Mutating a minibinder against a thioredoxin family protein

The target, a thioredoxin family protein from Actinomycetota: MRITILTQASCHACDQAKLVLSRLAADYSFRVETIGLDTDEGRALAARNGVMFAPGVLIDGVMFSYGRLSEKRLRRHLSRSAVDTPGQPGPDRRRPSAAAHHNELHK

The starting binder, 69 residues long: QIIVPLPGGYYARIRQVGDDYYYVEIYDLSKKDYYYAYFEGYFPKNDKNRSIEKIIEIIKEFIEEWLAQ

This is the structural model for those sequences.
Amino acid sequence: MRITILTQASCHACDQAKLVLSRLAADYSFRVETIGLDTDEGRALAARNGVMFAPGVLIDGVMFSYGRLSEKRLRRHLSRSAVDTPGQPGPDRRRPSAAAHHNELHK
Amino acid sequence: QIIVPLPGGYYARIRQVGDDYYYVEIYDLSKKDYYYAYFEGYFPKNDKNRSIEKIIEIIKEFIEEWLAQ
């Protein structure tokens, strides 16, 4: 899963969104791509996706939010993507077994 | 440039960037870093629905939603 954040360096709301992503990275596996709105790519992405104000957040290229990034809403989305795997899944390639990672995954 | 006063101690600055975009910065005058925009965005100029009046409406609605939270 790739999360793209459309930002600019001097944006208070953008800083808040980065903090939300940092907190969720402790519980979920995703890649963060940062694209500046001062670039042709960033402006094209914003225009194409209806992002009127930074920060814009795209999940796998689909607009998720702009302006405010809700941690609760994003956590719910990430949990649906990681169905039945609270915390990190085991090292198996999407084949969770009852024995996988019983040390850390048994809470 | 155009300065748009907004509720809640906010204001917007609208300026042109090249031939293609209006650039909007929204500032919070109550912040110690009032030179540091709170929000910013780019609006393509070649949209028939992108008059300055329309952009101002969008900014006001955005800030009203933000303040209502």
């Amino acid at each position: 899963m790739r999360i793209t954040i459309l930002t600019q360096a001097s944006c208070h709301a953008c800083d808040q969104a980065k903090l939300v992503l940092s907190r969720l990275a402790a519980d979920y596996s995703f890649r963060v791509e940062t694209i500046g709105l001062d670039t042709d790519e960033g402006r094209a992405l914003a225009a194409r996706n209806g992002v009127m104000f930074a920060p814009g957040v795209l999940i796998d290229g689909v607009m998720f939010s702009y302006g405010r990034l809700s941690e609760k809403r994003l956590r719910r989305h990430l949990s649906r993507s990681a169905v039945d795997t609270p915390g990190q899944p085991g090292p198996d390639r999407r084949r969770p077994s009852a024995a996988a990672h019983h040390n850390e995954l048994h809470k | 440039q155009i300065i748009v006063p907004l509720p809640g101690g906010y204001y917007a600055r609208i300026r042109q960037v090249g031939d293609d975009y209006y650039y909007v910065e929204i500032y919070d005058l109550s912040k110690k870093d009032y030179y540091y925009a709170y929000f910013e965005g780019y609006f393509p100029k070649n949209d028939k629905n992108r008059s300055i009046e329309k952009i101002i409406e969008i900014i006001k609605e955005f800030i009203e939603e933000w303040l209502a939270q």

The site includes the target's Q8 to D15 segment, a largely nonpolar loop from M52 to P55, L37 and R43, and the Y66 to R68 stretch. The binder meets it with strands 3 and 4, the loop between them, and a helix. All structures and binding outcomes here come from computation, and none from experiment. Each step mutates the parent, the best design so far, and mutations are carried forward only when they improve on it.

Step 1. The binder's loop residue Y36 lies against target S10, C11 and H12 and hydrogen bonds to D15 and the backbone of A9 and C11. Binder F39, on strand 4, touches target A13 and G67. Does Y36R with F39I give a stronger binder, a weaker one, or no change? Result: A weaker binder is predicted, so both are dropped. The variant has no reliable placement on the target, and this step alone cannot say which mutation is responsible.

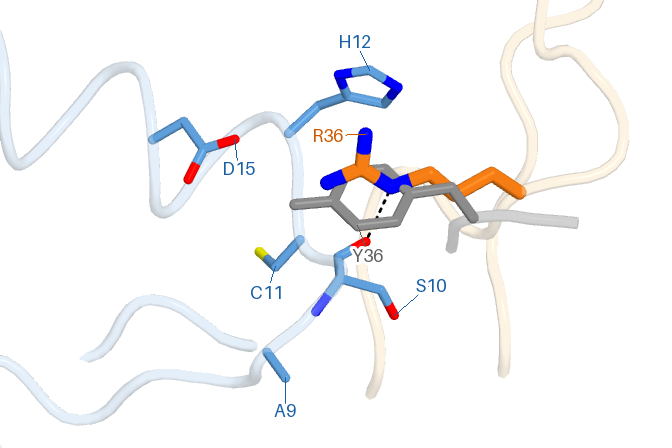
Y36R, with the old side chain in gray, the new one in orange, and target A9, S10, C11, H12 and D15 in blue. These views use one predicted model apiece and draw its polar contacts as dashes; only those that persist from model to model count as bonds in the text.

Step 2. Y36R now comes alone, replacing the tyrosine that hydrogen bonds to target D15. Is this a favourable change? Result: Yes, it is predicted to be favourable, and the variant becomes the parent. R36 forms a salt bridge with target D15, touches S10 and hydrogen bonds to its backbone, while binder E40 gains contact with target C11. Pairing opposite charges probably supplies the gain. The comparison also points to F39I as the liability in step 1.

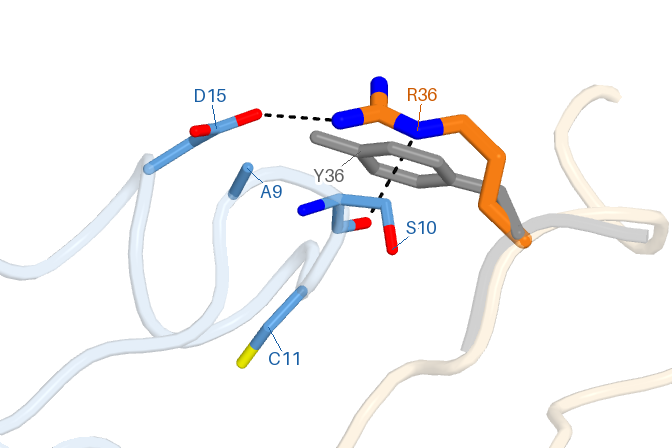
Y36R near target A9, S10, C11 and D15, with the old binder laid onto the new pose.

Step 3. Binder Y42, on strand 4, rests against target L37 and R43. Does Y42W improve binding? Result: No, predicted binding is worse. W42 instead touches and hydrogen bonds to target Q8. Binder Y21 gains a hydrogen bond to target R43, but binder F39 loses target F53. The larger ring may fit poorly where tyrosine sits, and new hydrogen bonds do not appear to compensate.

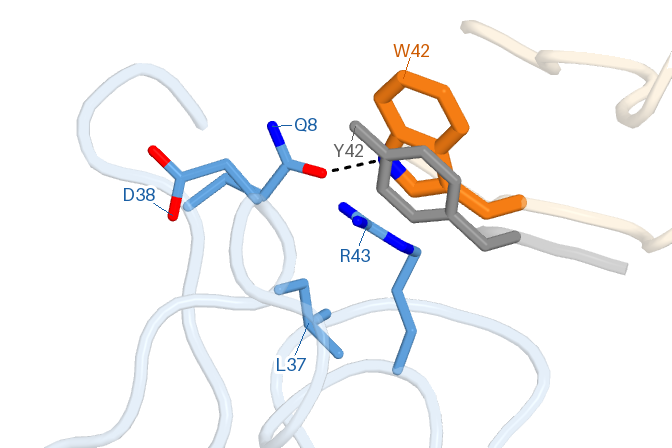
Y42W beside target Q8, L37, D38 and R43.

Step 4. Y42V puts a small branched side chain in place of the same ring on target L37 and R43. Tighter or looser binding? Result: Looser, in the prediction. V42 still reaches both residues and binder Y23 gains packing against target Q8, but binder F39 again loses target F53. Valine probably fills the space less fully, even with the same neighbours.

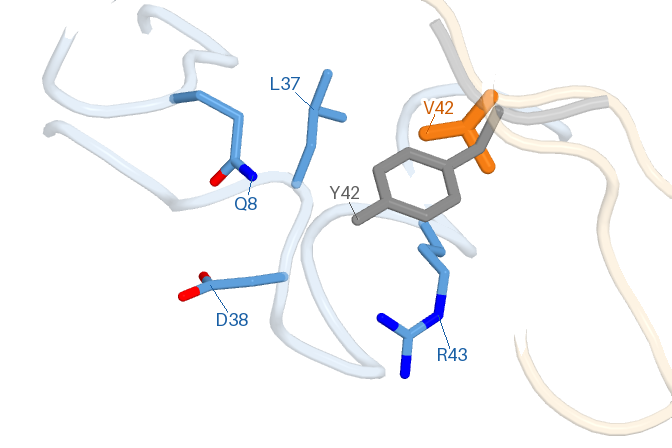
Y42V beside target Q8, L37, D38 and R43.

Step 5. Binder E40, on strand 4, touches target Q8 and C11 and shares a backbone hydrogen bond with A54. Would E40L make a stronger or weaker binder? Result: Much weaker, as computed. No dependable bound arrangement emerges. Leucine has the same backbone groups to offer, so the likely trouble is a greasy side chain beside the target's polar Q8 loop.

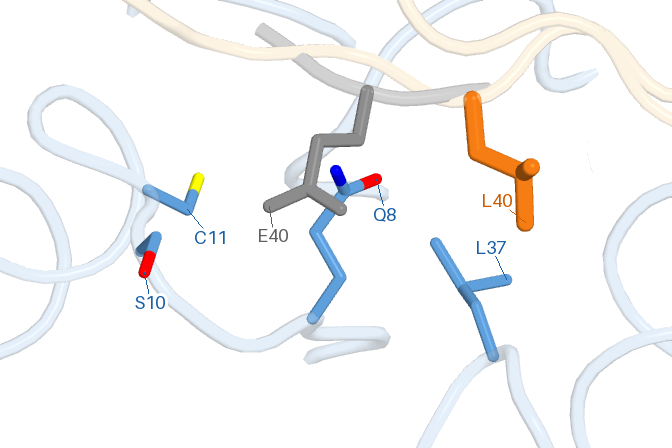
E40L among target Q8, S10, C11 and L37.

Step 6. Binder R36 contacts target S10 and pairs with D15. Where does R36H belong: stronger, weaker or unchanged? Result: Predicted weaker. H36 lies against target S10 and H12, without the salt bridge or the hydrogen bond to the S10 backbone. Histidine is shorter and mostly uncharged, which plausibly makes it, like tyrosine, a poorer partner for aspartate.

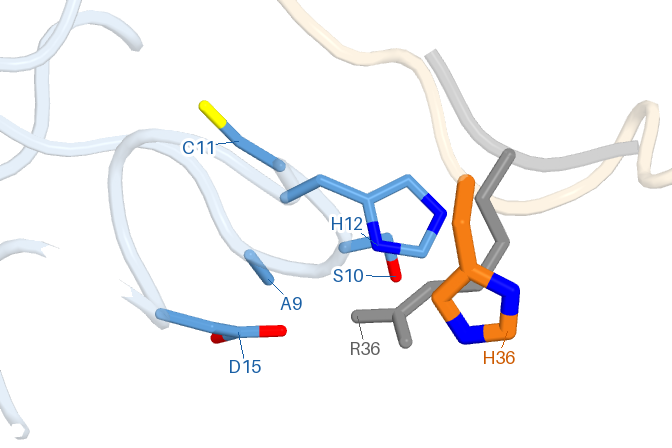
R36H near target A9, S10, C11, H12 and D15.

Step 7. Binder F43, on strand 4, sits against target M52 and F53. Is F43E favourable for binding? Result: No, it is predicted to be highly unfavourable. The binder can no longer be placed with confidence. A carboxylate is costly to take out of water, and these two nonpolar side chains probably offer it nothing in return.

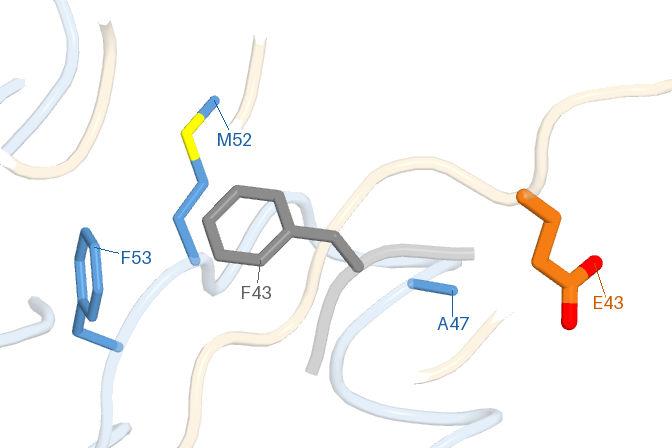
F43E near target A47, M52 and F53, with the variant laid onto the parent's pose.

Step 8. Binder Y21, on strand 3, leans on target R43. Does Y21E make the design bind better? Result: No, it is expected to bind worse. E21 does form a salt bridge with target R43, but a charge pair competing with water may be worth less than a broad ring lying against arginine.

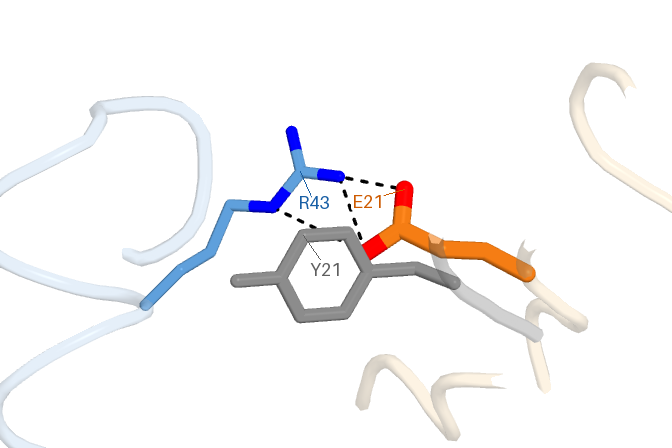
Y21E beside target R43.

Step 9. R36Y removes the binder's arginine from target S10 and D15, while Y42V removes its ring from target L37 and R43. Tighter or looser? Result: Far looser, by computation. No trustworthy pose is found. One mutation reverses step 2 and the other repeats step 4, so both probably contribute.

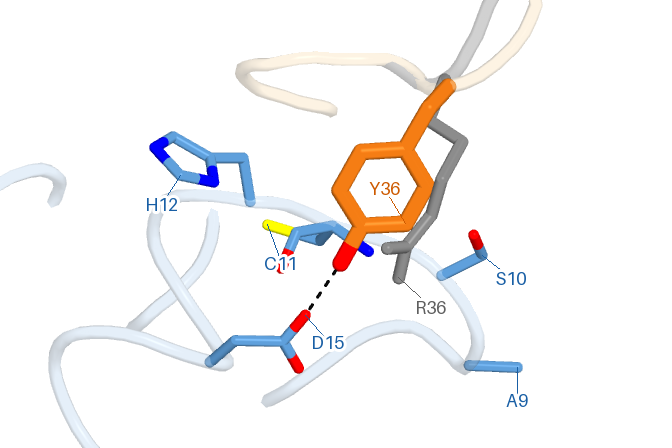
R36Y near target A9, S10, C11, H12 and D15.

Step 10. Y42F takes only the hydroxyl from the binder tyrosine that meets target L37 and R43. Would the binder be stronger or weaker? Result: Weaker, in the model. F42 merely grazes target R43 and M52. With tryptophan and valine also falling short, the position seems to suit tyrosine's particular length and polar tip.

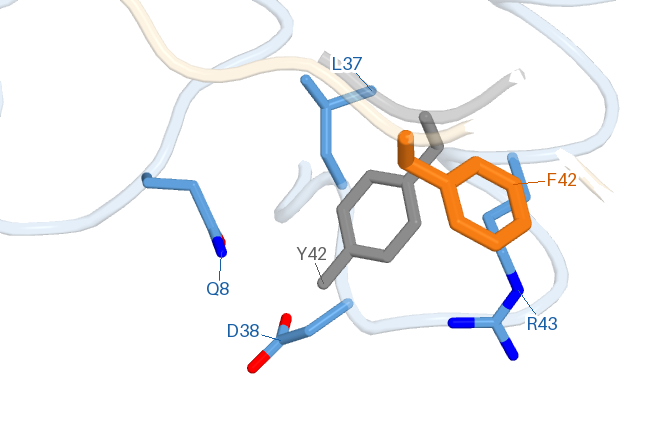
Y42F beside target Q8, L37, D38 and R43.

Step 11. Binder G41, on strand 4, makes only faint contact with target M52 and F53. Is G41F stronger, weaker or no different? Result: Predicted to be far weaker. The variant has no convincing bound position. Glycine may let the strand approach the target closely, so light contact need not mean there is room for a ring.

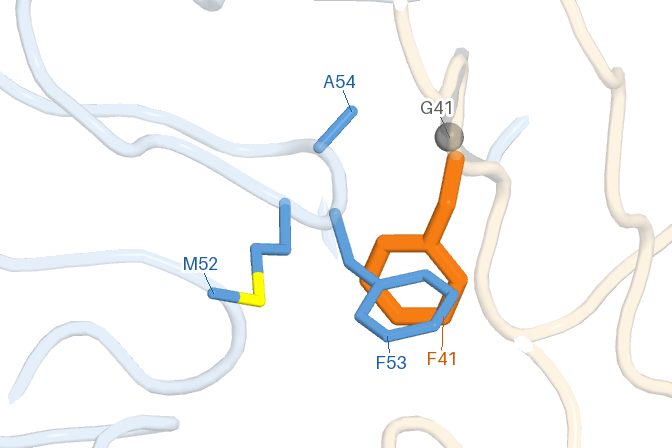
G41F near target M52, F53 and A54, with the variant laid onto the parent's pose.

Step 12. Binder P7, on strand 1, has no lasting target contact, whereas E40 meets target Q8, C11 and A54. Is P7A with E40Q a favourable change? Result: No, the prediction is unfavourable. Q40 keeps target Q8 and A54, loses C11, and hydrogen bonds to the backbone of A9 and S10. Binder R36 loses its own bond to target S10. The cost could lie in that exchange or in an effect of P7A on the fold.

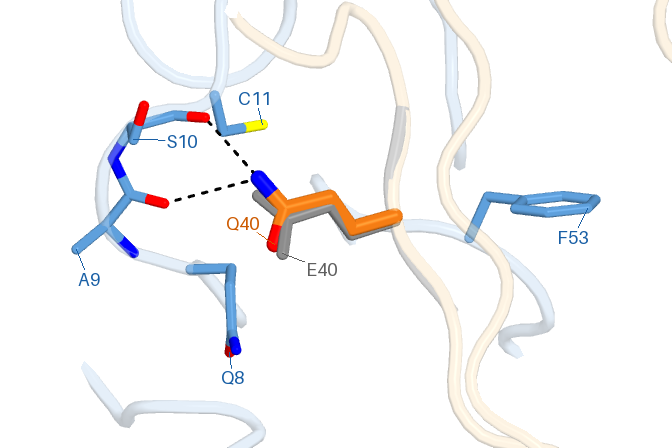
E40Q among target Q8, A9, S10, C11 and F53.

Step 13. Y21F trims the binder's tyrosine on target R43, and E40D shortens its glutamate on target Q8 and C11. Does the pair improve binding? Result: No, computed binding goes down. F21 still touches target R43. D40 keeps the backbone bond to target A54 and hydrogen bonds to Q8, but no longer reaches C11. Either the shorter reach or the missing hydroxyl could be responsible.

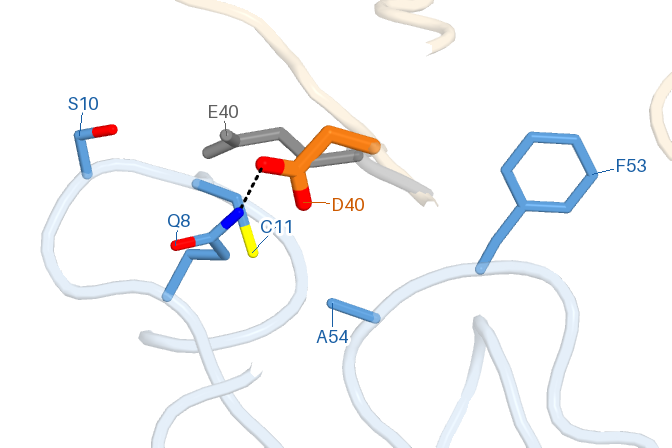
E40D among target Q8, S10, C11, F53 and A54.

Step 14. Binder I59, in the helix, only brushes target F53. Tighter or looser after I59L? Result: Much looser, as modelled. No reliable pose remains, and so light a contact does not explain the loss. Moving the side chain's branch point might disturb how the helix fits against the binder's own sheet.

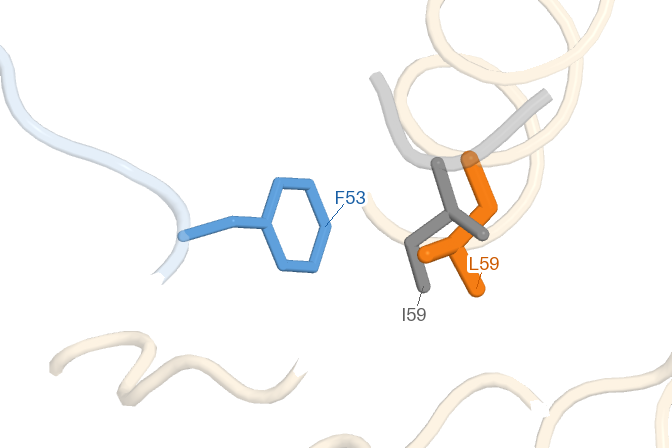
I59L beside target F53.

Step 15. In the parent, binder F39 touches target A13, F53 and G67. Would F39A leave a stronger or weaker binder? Result: A far weaker one is predicted. The complex cannot be modelled with confidence. A lone methyl group is probably too little to fill this nonpolar space in the middle of the site.

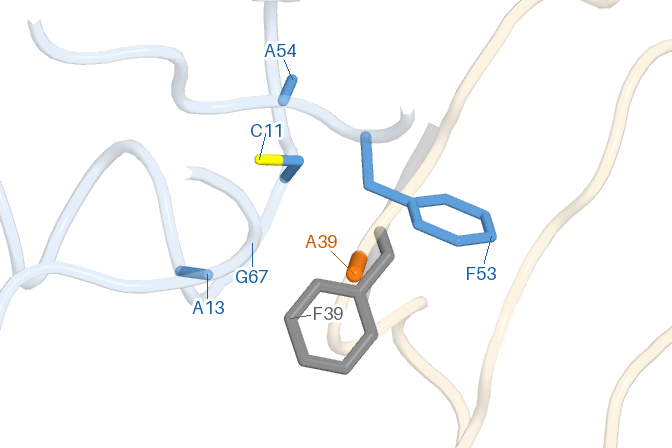
F39A among target C11, A13, F53, A54 and G67.

Step 16. Binder Y38, on strand 4, lies against target H12 and A13 and shares a backbone hydrogen bond with A13. Binder E40 meets target Q8, C11 and A54. Does Y38L with E40Q count as stronger, weaker or unchanged? Result: Predicted stronger, and both join R36 in the parent. The binder shifts, leaving L38 without a steady contact. Q40 keeps the glutamate's contacts and adds a hydrogen bond to the target's S10 backbone. Binder R36 loses its bonds to target S10 and D15, and binder A37 loses its backbone bond to target H12, so the contacts do not readily explain the gain. E40Q also appears in the losing pair of step 12, and neither mutation can be credited alone.

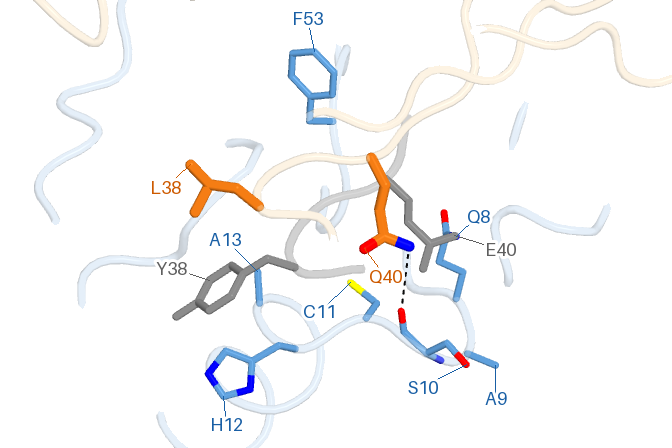
E40Q and Y38L near target Q8, A9, S10, C11, H12, A13 and F53.

Step 17. Binder Q40 engages target Q8, S10, C11 and A54, and binder Y42 rests on target L37 and R43. Is Q40Y with Y42L favourable? Result: No, it is computed to be strongly unfavourable. The pose moves, and Y40 keeps target Q8 and A54 but trades S10 and C11 for L37. L42 touches target R43 and bonds to the M52 backbone. Binder R36 regains target D15, among other new contacts, but binder Y23 loses its bond to target Q8 and binder F39 loses target F53. A bulky ring at 40 may displace the strand, though losing Y42 is costly in earlier steps too.

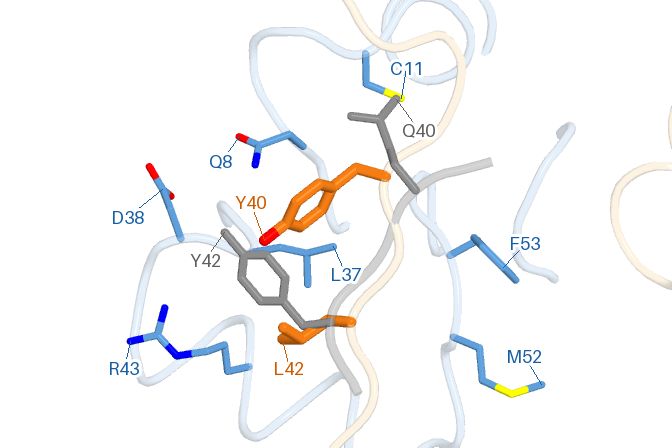
Q40Y and Y42L near target Q8, C11, L37, D38, R43, M52 and F53.

Step 18. In the current parent, binder F39 rests only on target F53. Does F39V make the design bind better? Result: Yes, predicted binding goes up, and V39 is carried forward. It touches target F53 and A54 as the binder shifts. Binder R36 recovers its salt bridge with target D15, binder A37 recovers its backbone bond with target H12, and binder Y21 hydrogen bonds to target R43, although binder Q40 loses target C11. Valine may let the strand settle while filling more space than alanine. The similar isoleucine fares poorly in step 1, so either the fit is very exact or it depends on L38 and Q40.

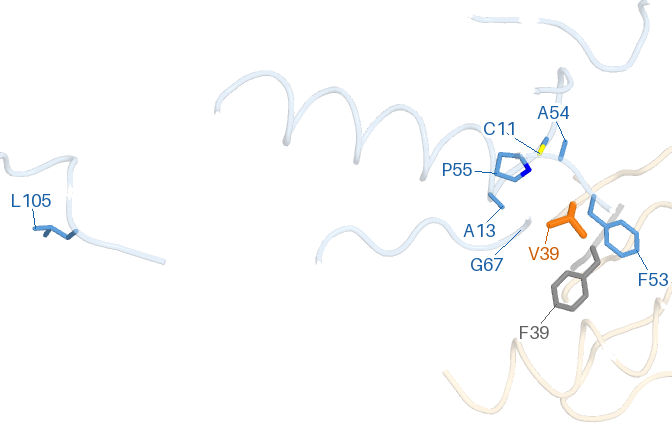
F39V with target C11, A13, F53, A54, P55 and G67.

Step 19. Binder V24, on strand 3, touches target F53. Tighter or looser after V24I? Result: Looser, in the prediction, so valine stays. I24 touches the same residue, leaving no explanation in the contacts. The extra carbon may crowd the side chains around that ring.

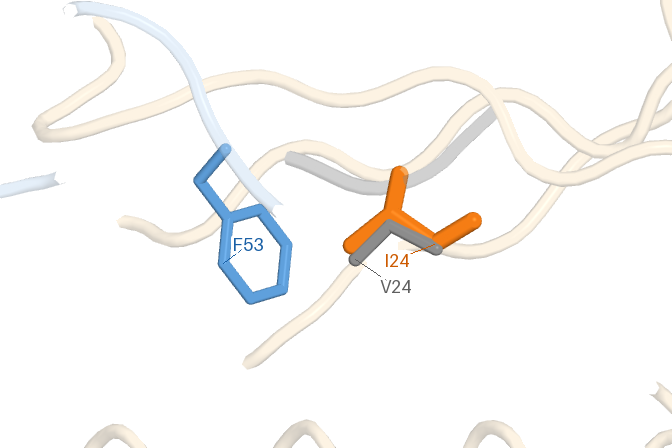
V24I beside target F53.

The best design comes from step 18 and carries Y36R, Y38L, F39V and E40Q. It is predicted to bind far better than the starting design, and its interface is modelled with confidence.

Its sequence: QIIVPLPGGYYARIRQVGDDYYYVEIYDLSKKDYYRALVQGYFPKNDKNRSIEKIIEIIKEFIEEWLAQ

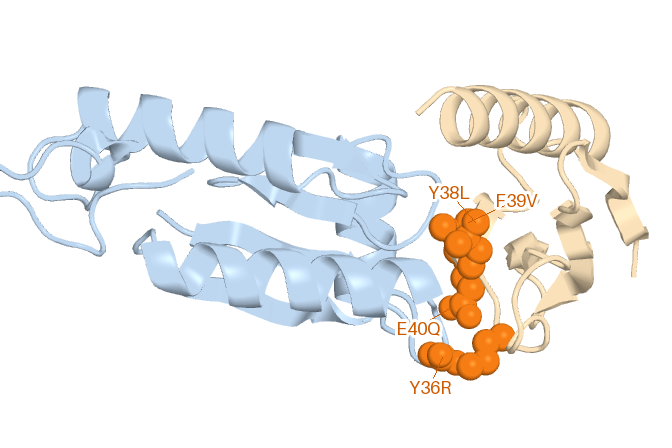
The whole final complex, with the target in pale blue, the binder in pale orange, and side chains that differ from the start as orange spheres.

What does this target want from a binder? The predictions favour a loop and strand, binder positions 37 to 40, whose backbone hydrogen bonds to target H12, A13 and A54. They also favour nonpolar cover for target M52 and F53, supplied by binder V24, I26, V39, F43, I58 and F62. Binder W66 and Q69 extend the interface to target R68, though no step tests them.

Toward the polar parts of the site, the preferred binder residues are arginine at 36, facing target D15, and tyrosines at 21 and 42, facing target R43. Position 40 appears to suit a long polar side chain, with glutamine favoured in company with leucine at 38. In that setting, compact valine does better than phenylalanine at 39.

The predictions argue against a negative charge at binder positions 21 or 43, leucine at 40, alanine at 39, and a large ring in place of G41. Even conservative mutations near target F53, such as V24I and especially I59L, lower computed binding, and a new salt bridge or hydrogen bond is no guarantee of a predicted gain when it costs existing packing.